The target is a glutamyl-tRNA amidotransferase from Candidatus Taylorbacteria, possibly a single domain of it: MLHQTIKNQIKEALRAKDTLRLDALRGLNALCLNELIAMGSSQEFLPDDKVTPLIKRSIKQRKDSIEQFQKGGREDLAQREQSELVILSSFLPAMISLQEVRLIVRERIATLKSNDSFDPKNSGKIIGMLIKELSGKADGNDVKKAVEEIL

The starting design is a 92-residue minibinder: SDEELKALIEETKANSREGLEKIFEEQEKHYKFTKKNLEKFKKVLRNEVKDNFELVDENPEFDVASKLELHEAILDIKEEVVAKAEERVAQQ

Here is the predicted structure of the unmutated complex.
Amino acid sequence: MLHQTIKNQIKEALRAKDTLRLDALRGLNALCLNELIAMGSSQEFLPDDKVTPLIKRSIKQRKDSIEQFQKGGREDLAQREQSELVILSSFLPAMISLQEVRLIVRERIATLKSNDSFDPKNSGKIIGMLIKELSGKADGNDVKKAVEEIL
Amino acid sequence: SDEELKALIEETKANSREGLEKIFEEQEKHYKFTKKNLEKFKKVLRNEVKDNFELVDENPEFDVASKLELHEAILDIKEEVVAKAEERVAQQ
């Protein structure tokens, strides 16, 4: 369970006096606990399907900050954000590459064509369906690119 | 040394404060405190205090006196954070 792993890594970061890791993980733990409060849940740990979106949102926020700090000439701050980004990314499964996404999309569209279920004018619906099917495994932009390449 | 232990105690208090205050900050940032969610917030803080106690108790660098001091400080921090949350409910 991701939330329990996060809390265990907080203990490890404290023992190691790893303040950068500790700061990143405490922020994430606070988000998880805040979500539990909002849900009114009696559970001690946030379920993984709720933790994963929080991690992904935190990663995006750090990517945006890196870009802003680099534009402002603050590479020192950008490097700190990058280090936290690496820590947060370690909790997500590895995403499949764009090449692997292309293969999956090609096979899926071929199946739709064989069933007379494919309409290239409905690319947005096809993209949305495939993003949902590949949720957690593929970047939605990669899915969109792969579909658009076929059409 | 006594200076090193004293510094470690203060560092541990600061780390515990940061963790407990972060929970308050995220709650305030995303949700307004209400009478209903205040009680859930208090329960969450009690669980975090328990986790902080376990971390202190497991640390071989602390003697019994240091552990008691840290337990007391962590409870004081929790009461400060709860008081802030109660203030927010009263101001609504």

The site is mostly helical. Target Ala30, Leu31, Leu33 and Ile37 form a nonpolar strip interrupted by Asn34, while target Lys7, Lys11, Arg15 and Arg26 supply positive charge, with Leu14 among them. The binder meets this surface with its first two helices and the loop between them. All structures and binding effects here are model predictions, not experimental findings. Each variant mutates the best design so far, the incumbent, and is compared with it.

The first variant, Ile23Val, Glu26Tyr, Glu48Gln and Glu54Ser, is predicted to bind worse and is dropped. On the first helix, Val23 loses target Ala30 but gains a backbone hydrogen bond to target Asn34, and Tyr26 adds packing against target Gly27. On the second, neutral Gln48 gives up the salt bridge to target Lys7, a plausible cost.

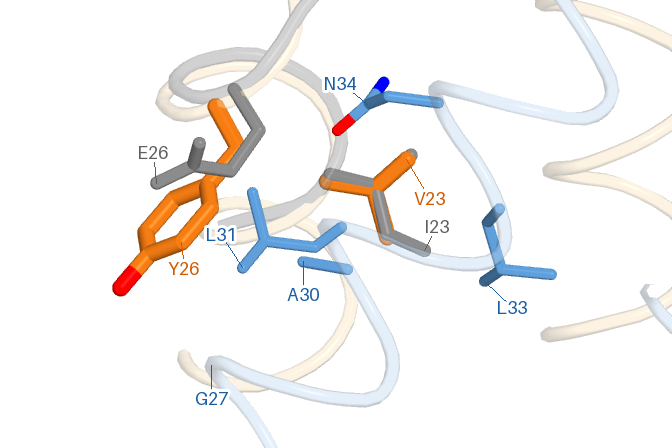
Glu26Tyr and Ile23Val beside target Gly27, Ala30, Leu31, Leu33 and Asn34, with old side chains gray, new ones orange and target residues blue. In every panel, a dashed line is a polar contact in that particular model; the text counts only contacts that most of the models share.

Tyr31Gly with Lys40Ala is predicted to bind better and becomes the incumbent. The loop loses the tyrosine's packing against target Asn34 and Ala38. On the second helix, Ala40 rests on target Ile37 where the lysine met target Gly40, and binder Lys43 gains a hydrogen bond to the backbone of target Ser42. Smaller side chains may let this end settle more comfortably.

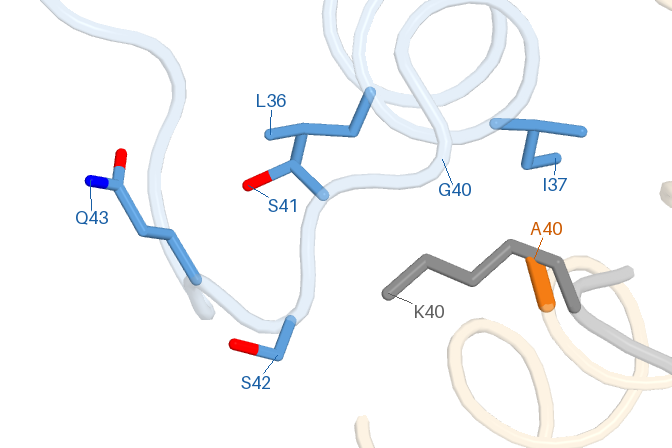
Lys40Ala with target Leu36, Ile37 and Gly40 through Gln43.

Lys43Met with Glu48Ala underperforms in silico and is set aside. Met43 touches target Ser42, but its side chain cannot donate the lysine's hydrogen bond. Ala48 loses both the salt bridge to target Lys7 and the packing on target Leu33. Either mutation could be responsible.

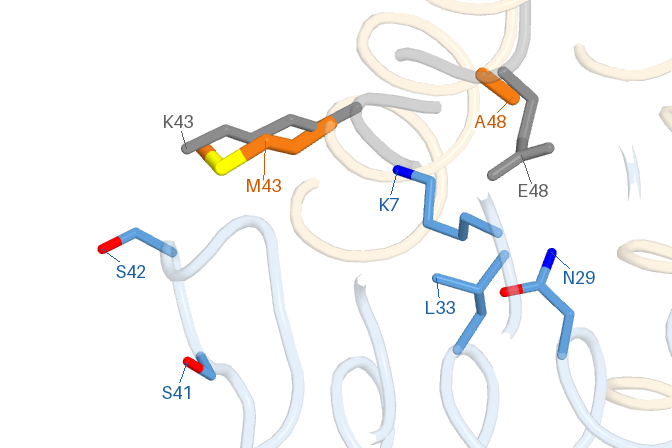
Glu48Ala and Lys43Met with target Lys7, Leu33 and Ser42.

Gln27Pro alone is predicted to weaken binding and is not kept. Its contact moves from target Ile37 to Asn34, and the hydrogen bonds from binder Glu26 and Lys43 disappear, although binder Ile23 gains one. Proline lacks a backbone amide hydrogen and probably distorts the first helix.

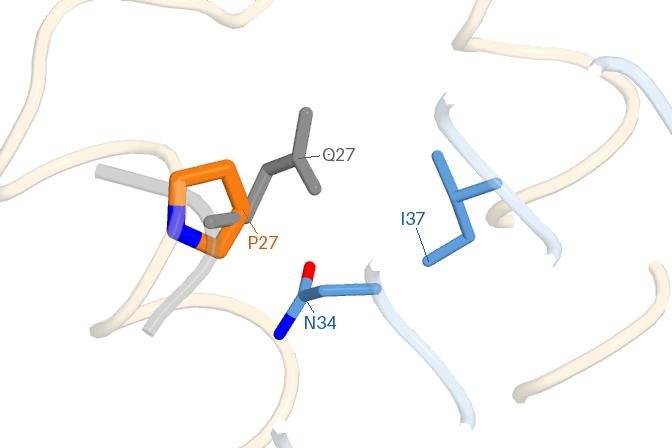
Gln27Pro with target Asn34 and Ile37.

The combination of Asn15Gln, Glu26Thr, Lys32Asn and Ala83Gly outperforms in silico and takes over as incumbent. The longer Gln15 keeps the packing on target Leu14 and the backbone hydrogen bond to target Arg26, and adds another hydrogen bond to that arginine. Thr26 trades a backbone bond to target Asn34 for packing on target Leu31. Binder positions 32 and 83 make no steady contact before or after, so the first two mutations are likelier contributors, though neither is isolated.

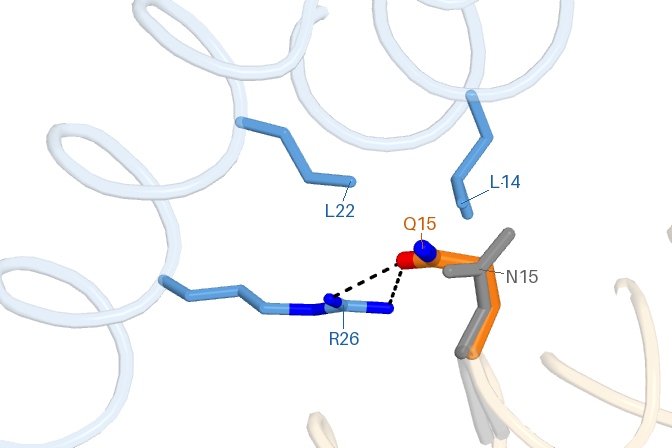
Asn15Gln with target Leu14, Leu22 and Arg26.

Gln15Asp, Glu18Trp, Ile23Leu and Thr26Leu together are predicted to bind far worse, and the incumbent stands. Asp15 forms a salt bridge with target Arg26 but loses glutamine's hydrogen bonds and its contact with target Leu14. Trp18 replaces a salt bridge to the same arginine with packing. Both leucines touch more of the nonpolar strip, yet binder Asn37 and Ala40 lose target Ile37, suggesting that extra bulk on the first helix unseats the second.

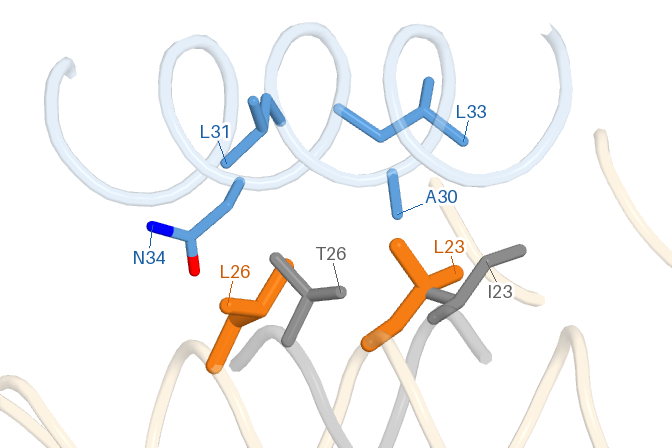
Thr26Leu and Ile23Leu with target Ala30, Leu31, Leu33 and Asn34.

Gln15Tyr with His30Leu is predicted to weaken binding sharply and is discarded. Tyr15 lies against target Arg26, keeping the backbone hydrogen bond but losing the additional one. Leu30 packs against target Asn34, which histidine only grazed. Farther away, binder Glu54 loses its salt bridge to target Lys11 and binder Lys43 its hydrogen bond, so the disturbance appears to spread.

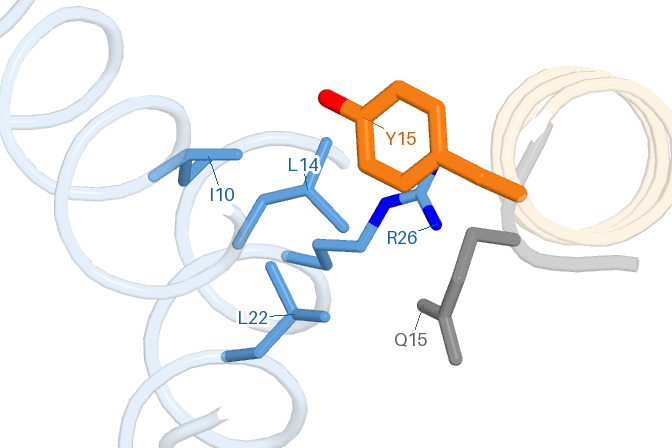
Gln15Tyr with target Ile10, Leu14, Leu22 and Arg26.

Gln15Trp by itself underperforms in silico and is also left behind. The indole packs against target Leu14, Leu22 and Arg26, but again only the backbone hydrogen bond survives. Added nonpolar contact apparently does not make up for replacing a slim polar side chain here.

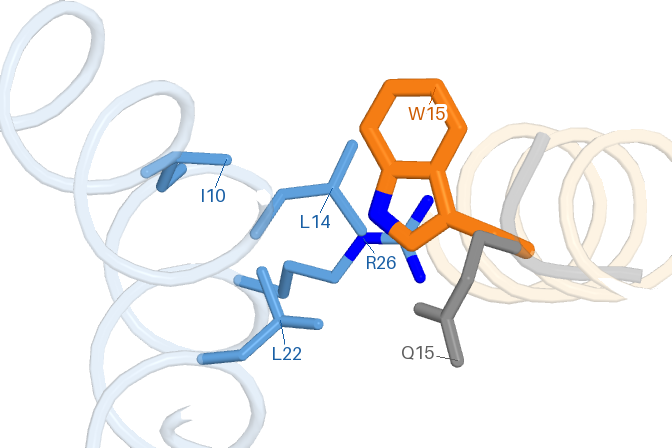
Gln15Trp with target Ile10, Leu14, Leu22 and Arg26.

Gln27Leu with Val44Ile is predicted to bind worse, leaving the incumbent in place. Leu27 still meets target Ile37, and Ile44 still meets target Leu33 and Ile37. With the same partners before and after, the contacts do not explain the decline.

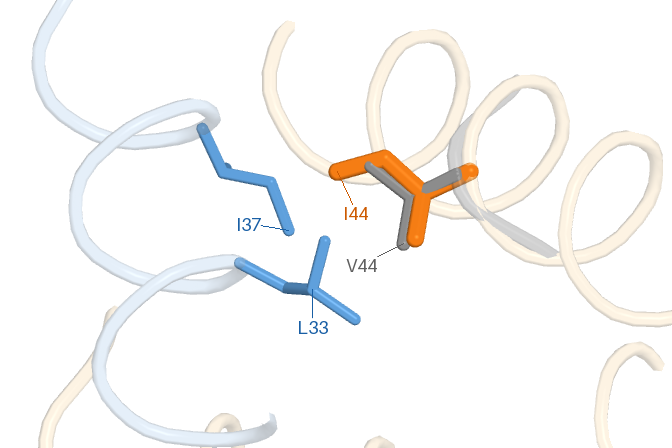
Val44Ile with target Leu33 and Ile37.

Ala40Tyr, Val44Thr, Glu48Trp and Leu55Ile, all on the second helix, are predicted to weaken binding and are dropped. Tyr40 extends to target Gly40 and Ser41, hydrogen bonding to the glycine's backbone, and Ile55 adds target Leu14. Against those gains, Thr44 puts a hydroxyl beside target Leu33 and Ile37, and Trp48 loses both target Lys7 and Leu33. These changes may outweigh the new packing.

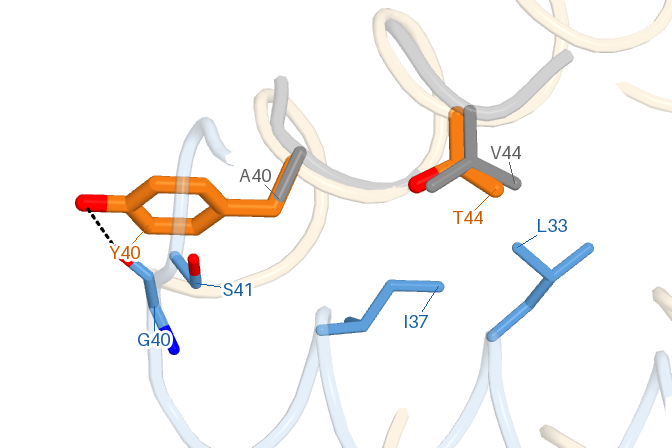
Ala40Tyr and Val44Thr with target Leu33, Ile37, Gly40 and Ser41.

The variant carrying Gly19Gln, His30Phe, Lys43Gln and Glu48Asn underperforms in silico and is not adopted. Gln19 remains marginal to the interface, Phe30 finds no steady partner, Gln43 merely packs against target Ser42, and Asn48 loses the bridge to target Lys7. The whole binder shifts, with Gln15 and Glu18 releasing target Arg26, so blame is hard to localize.

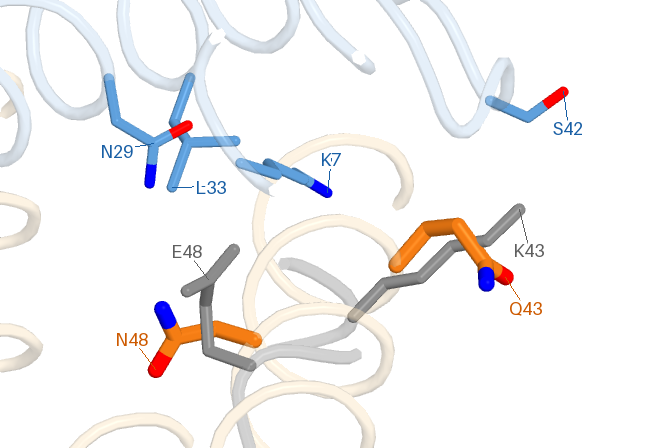
Glu48Asn and Lys43Gln with target Lys7, Leu33 and Ser42.

Gln27Val alone is predicted to strengthen binding and becomes the incumbent. Valine packs against target Asn34 instead of Ile37, while binder His30 gains packing and binder Asn32 a hydrogen bond with that same asparagine. A compact side chain probably lets the helix end and loop close around it, without the backbone penalty of proline.

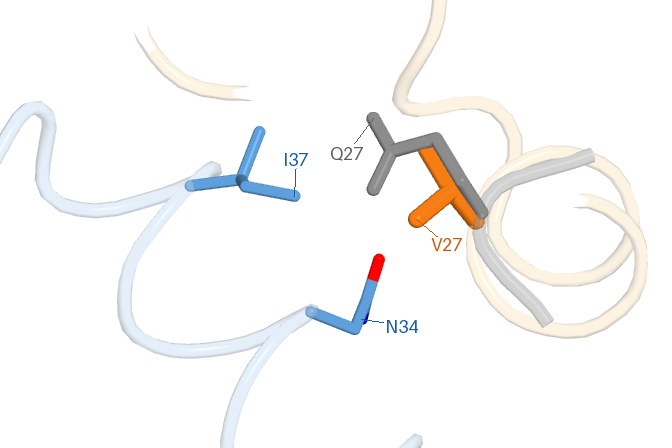
Gln27Val with target Asn34 and Ile37.

Asn47Ser makes no appreciable difference in silico and is not carried forward. On the second helix, asparagine only brushes target Glu44, and serine only brushes target Lys7 and Glu44, as expected of a peripheral position.

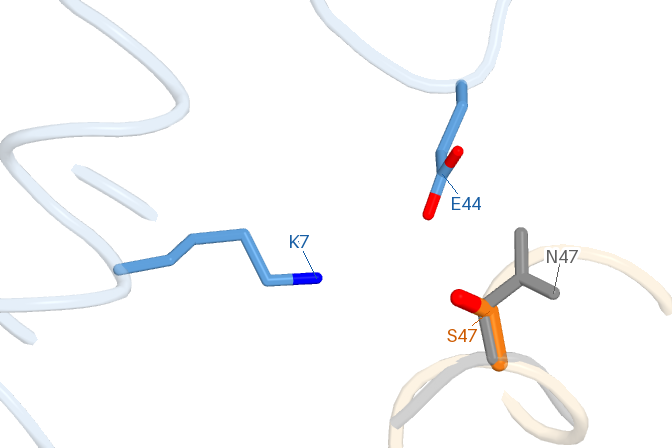
Asn47Ser with target Lys7 and Glu44.

With Gln15Asn, Phe41Tyr, Asp51Glu and Glu54Lys, predicted binding is about the same, and the incumbent stays. Asn15 loses the additional hydrogen bond to target Arg26, and Lys54 loses the salt bridge to target Lys11. Tyr41 retains target Ile37, and Glu51 retains target Lys7 while approaching the like-charged target Glu44. The lost interactions are seemingly dispensable, unless other changes offset them.

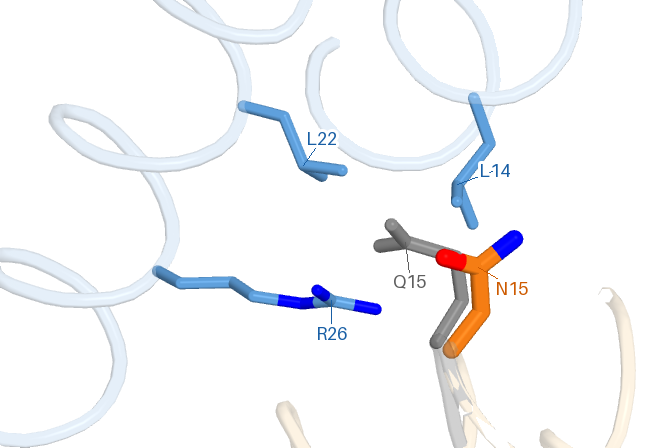
Gln15Asn with target Leu14, Leu22 and Arg26.

Asn32Leu leaves predicted binding essentially unchanged and is not retained. This loop residue exchanges its hydrogen bond to target Asn34 for packing on target Asn34, Ile37 and Ala38, while binder Val27 loses its contact with the asparagine and binder Thr26 gains one. The polar and nonpolar arrangements appear to be an even trade.

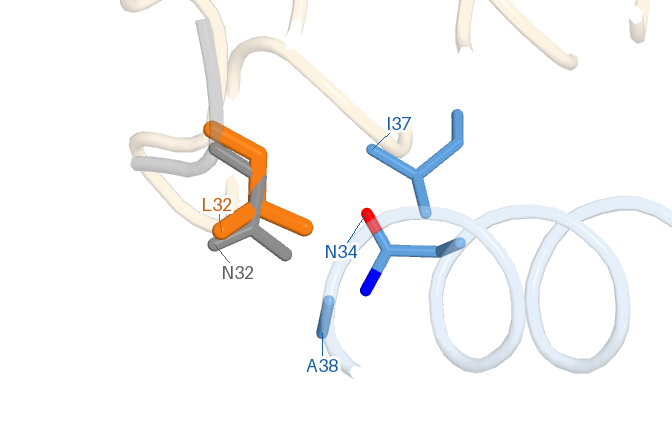
Asn32Leu with target Asn34, Ile37 and Ala38.

Lys22Glu, Asn32Pro, Val44Ile and Glu58Asp are together predicted to bind worse and are set aside. Glu22 packs against target Arg26 without forming a salt bridge, and Ile44 keeps valine's partners. Pro32 loses the hydrogen bond to target Asn34, while the shorter Asp58 no longer bridges to target Arg15. Those losses offer a plausible explanation.

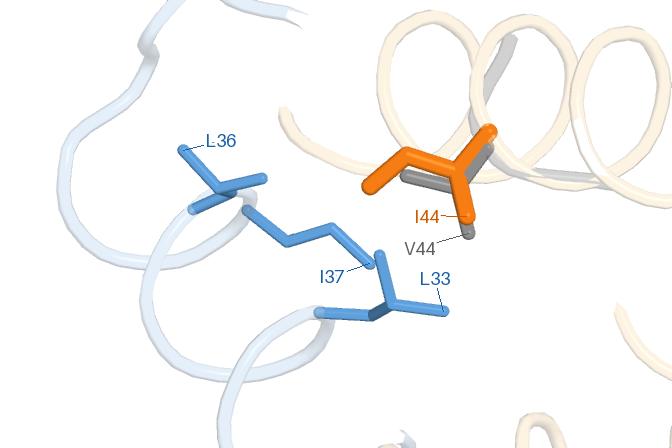
Val44Ile with target Leu33, Leu36 and Ile37.

Gln15Asn, Val27Gln, Asn32Lys and Gly83Ala, all reversions to starting residues, underperform in silico and are not kept. Asn15 gives up the additional bond to target Arg26, and position 83 stays clear of the target. Gln27 returns to target Ile37, and binder Lys32 and His30 both lose target Asn34. Since Asn15 was tolerated in an earlier combination, undoing the cluster around target Asn34 is the likelier cause.

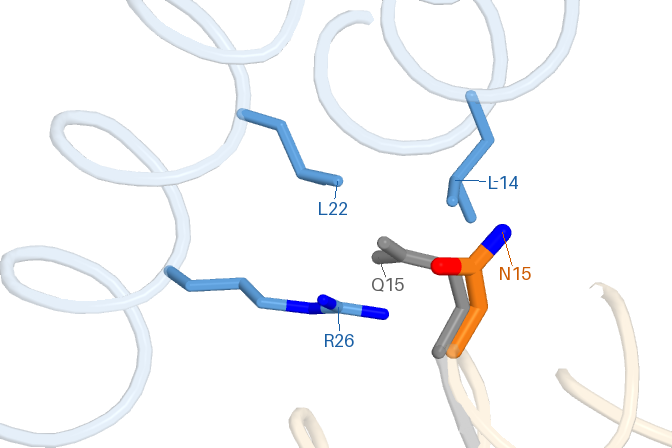
Gln15Asn with target Leu14, Leu22 and Arg26.

The best design overall carries Asn15Gln, Glu26Thr, Gln27Val, Tyr31Gly, Lys32Asn, Lys40Ala and Ala83Gly. It is predicted to bind far better than the start, with a confidently modelled interface: SDEELKALIEETKAQSREGLEKIFETVEKHGNFTKKNLEAFKKVLRNEVKDNFELVDENPEFDVASKLELHEAILDIKEEVVGKAEERVAQQ

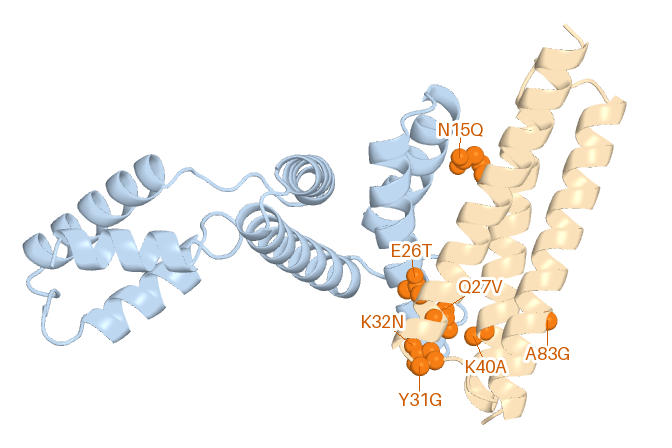
The final complex, with the target pale blue, the binder pale orange and side chains that differ from the start shown as orange spheres.

The predictions favor a snug fit along the target's nonpolar strip, with binder Ile23 and Thr26 covering target Ala30, Leu31 and Leu33, and binder Asn37, Ala40, Phe41 and Val44 gathered around target Ile37. At target Asn34 they favor a compact binder Val27, the only gain traced to a single mutation, supported by His30 and either asparagine or leucine at position 32. Binder Lys43 supplies a hydrogen bond to the backbone of target Ser42.

The target's basic residues are best met, in these models, by acids and amides: binder Glu48 and Asp51 for target Lys7, Glu58 for target Arg15, and Glu18 with an amide at position 15 for target Arg26. Binder Leu55 packs on target Lys11, whose bridge to Glu54 appears less essential. Every variant replacing Glu48 fares worse, as does every one changing Val44, though neither is mutated alone. The predictions argue against aromatics at binder position 15, proline at 27, and trading salt bridges or hydrogen bonds for bulk, since broader packing repeatedly fails to improve predicted binding.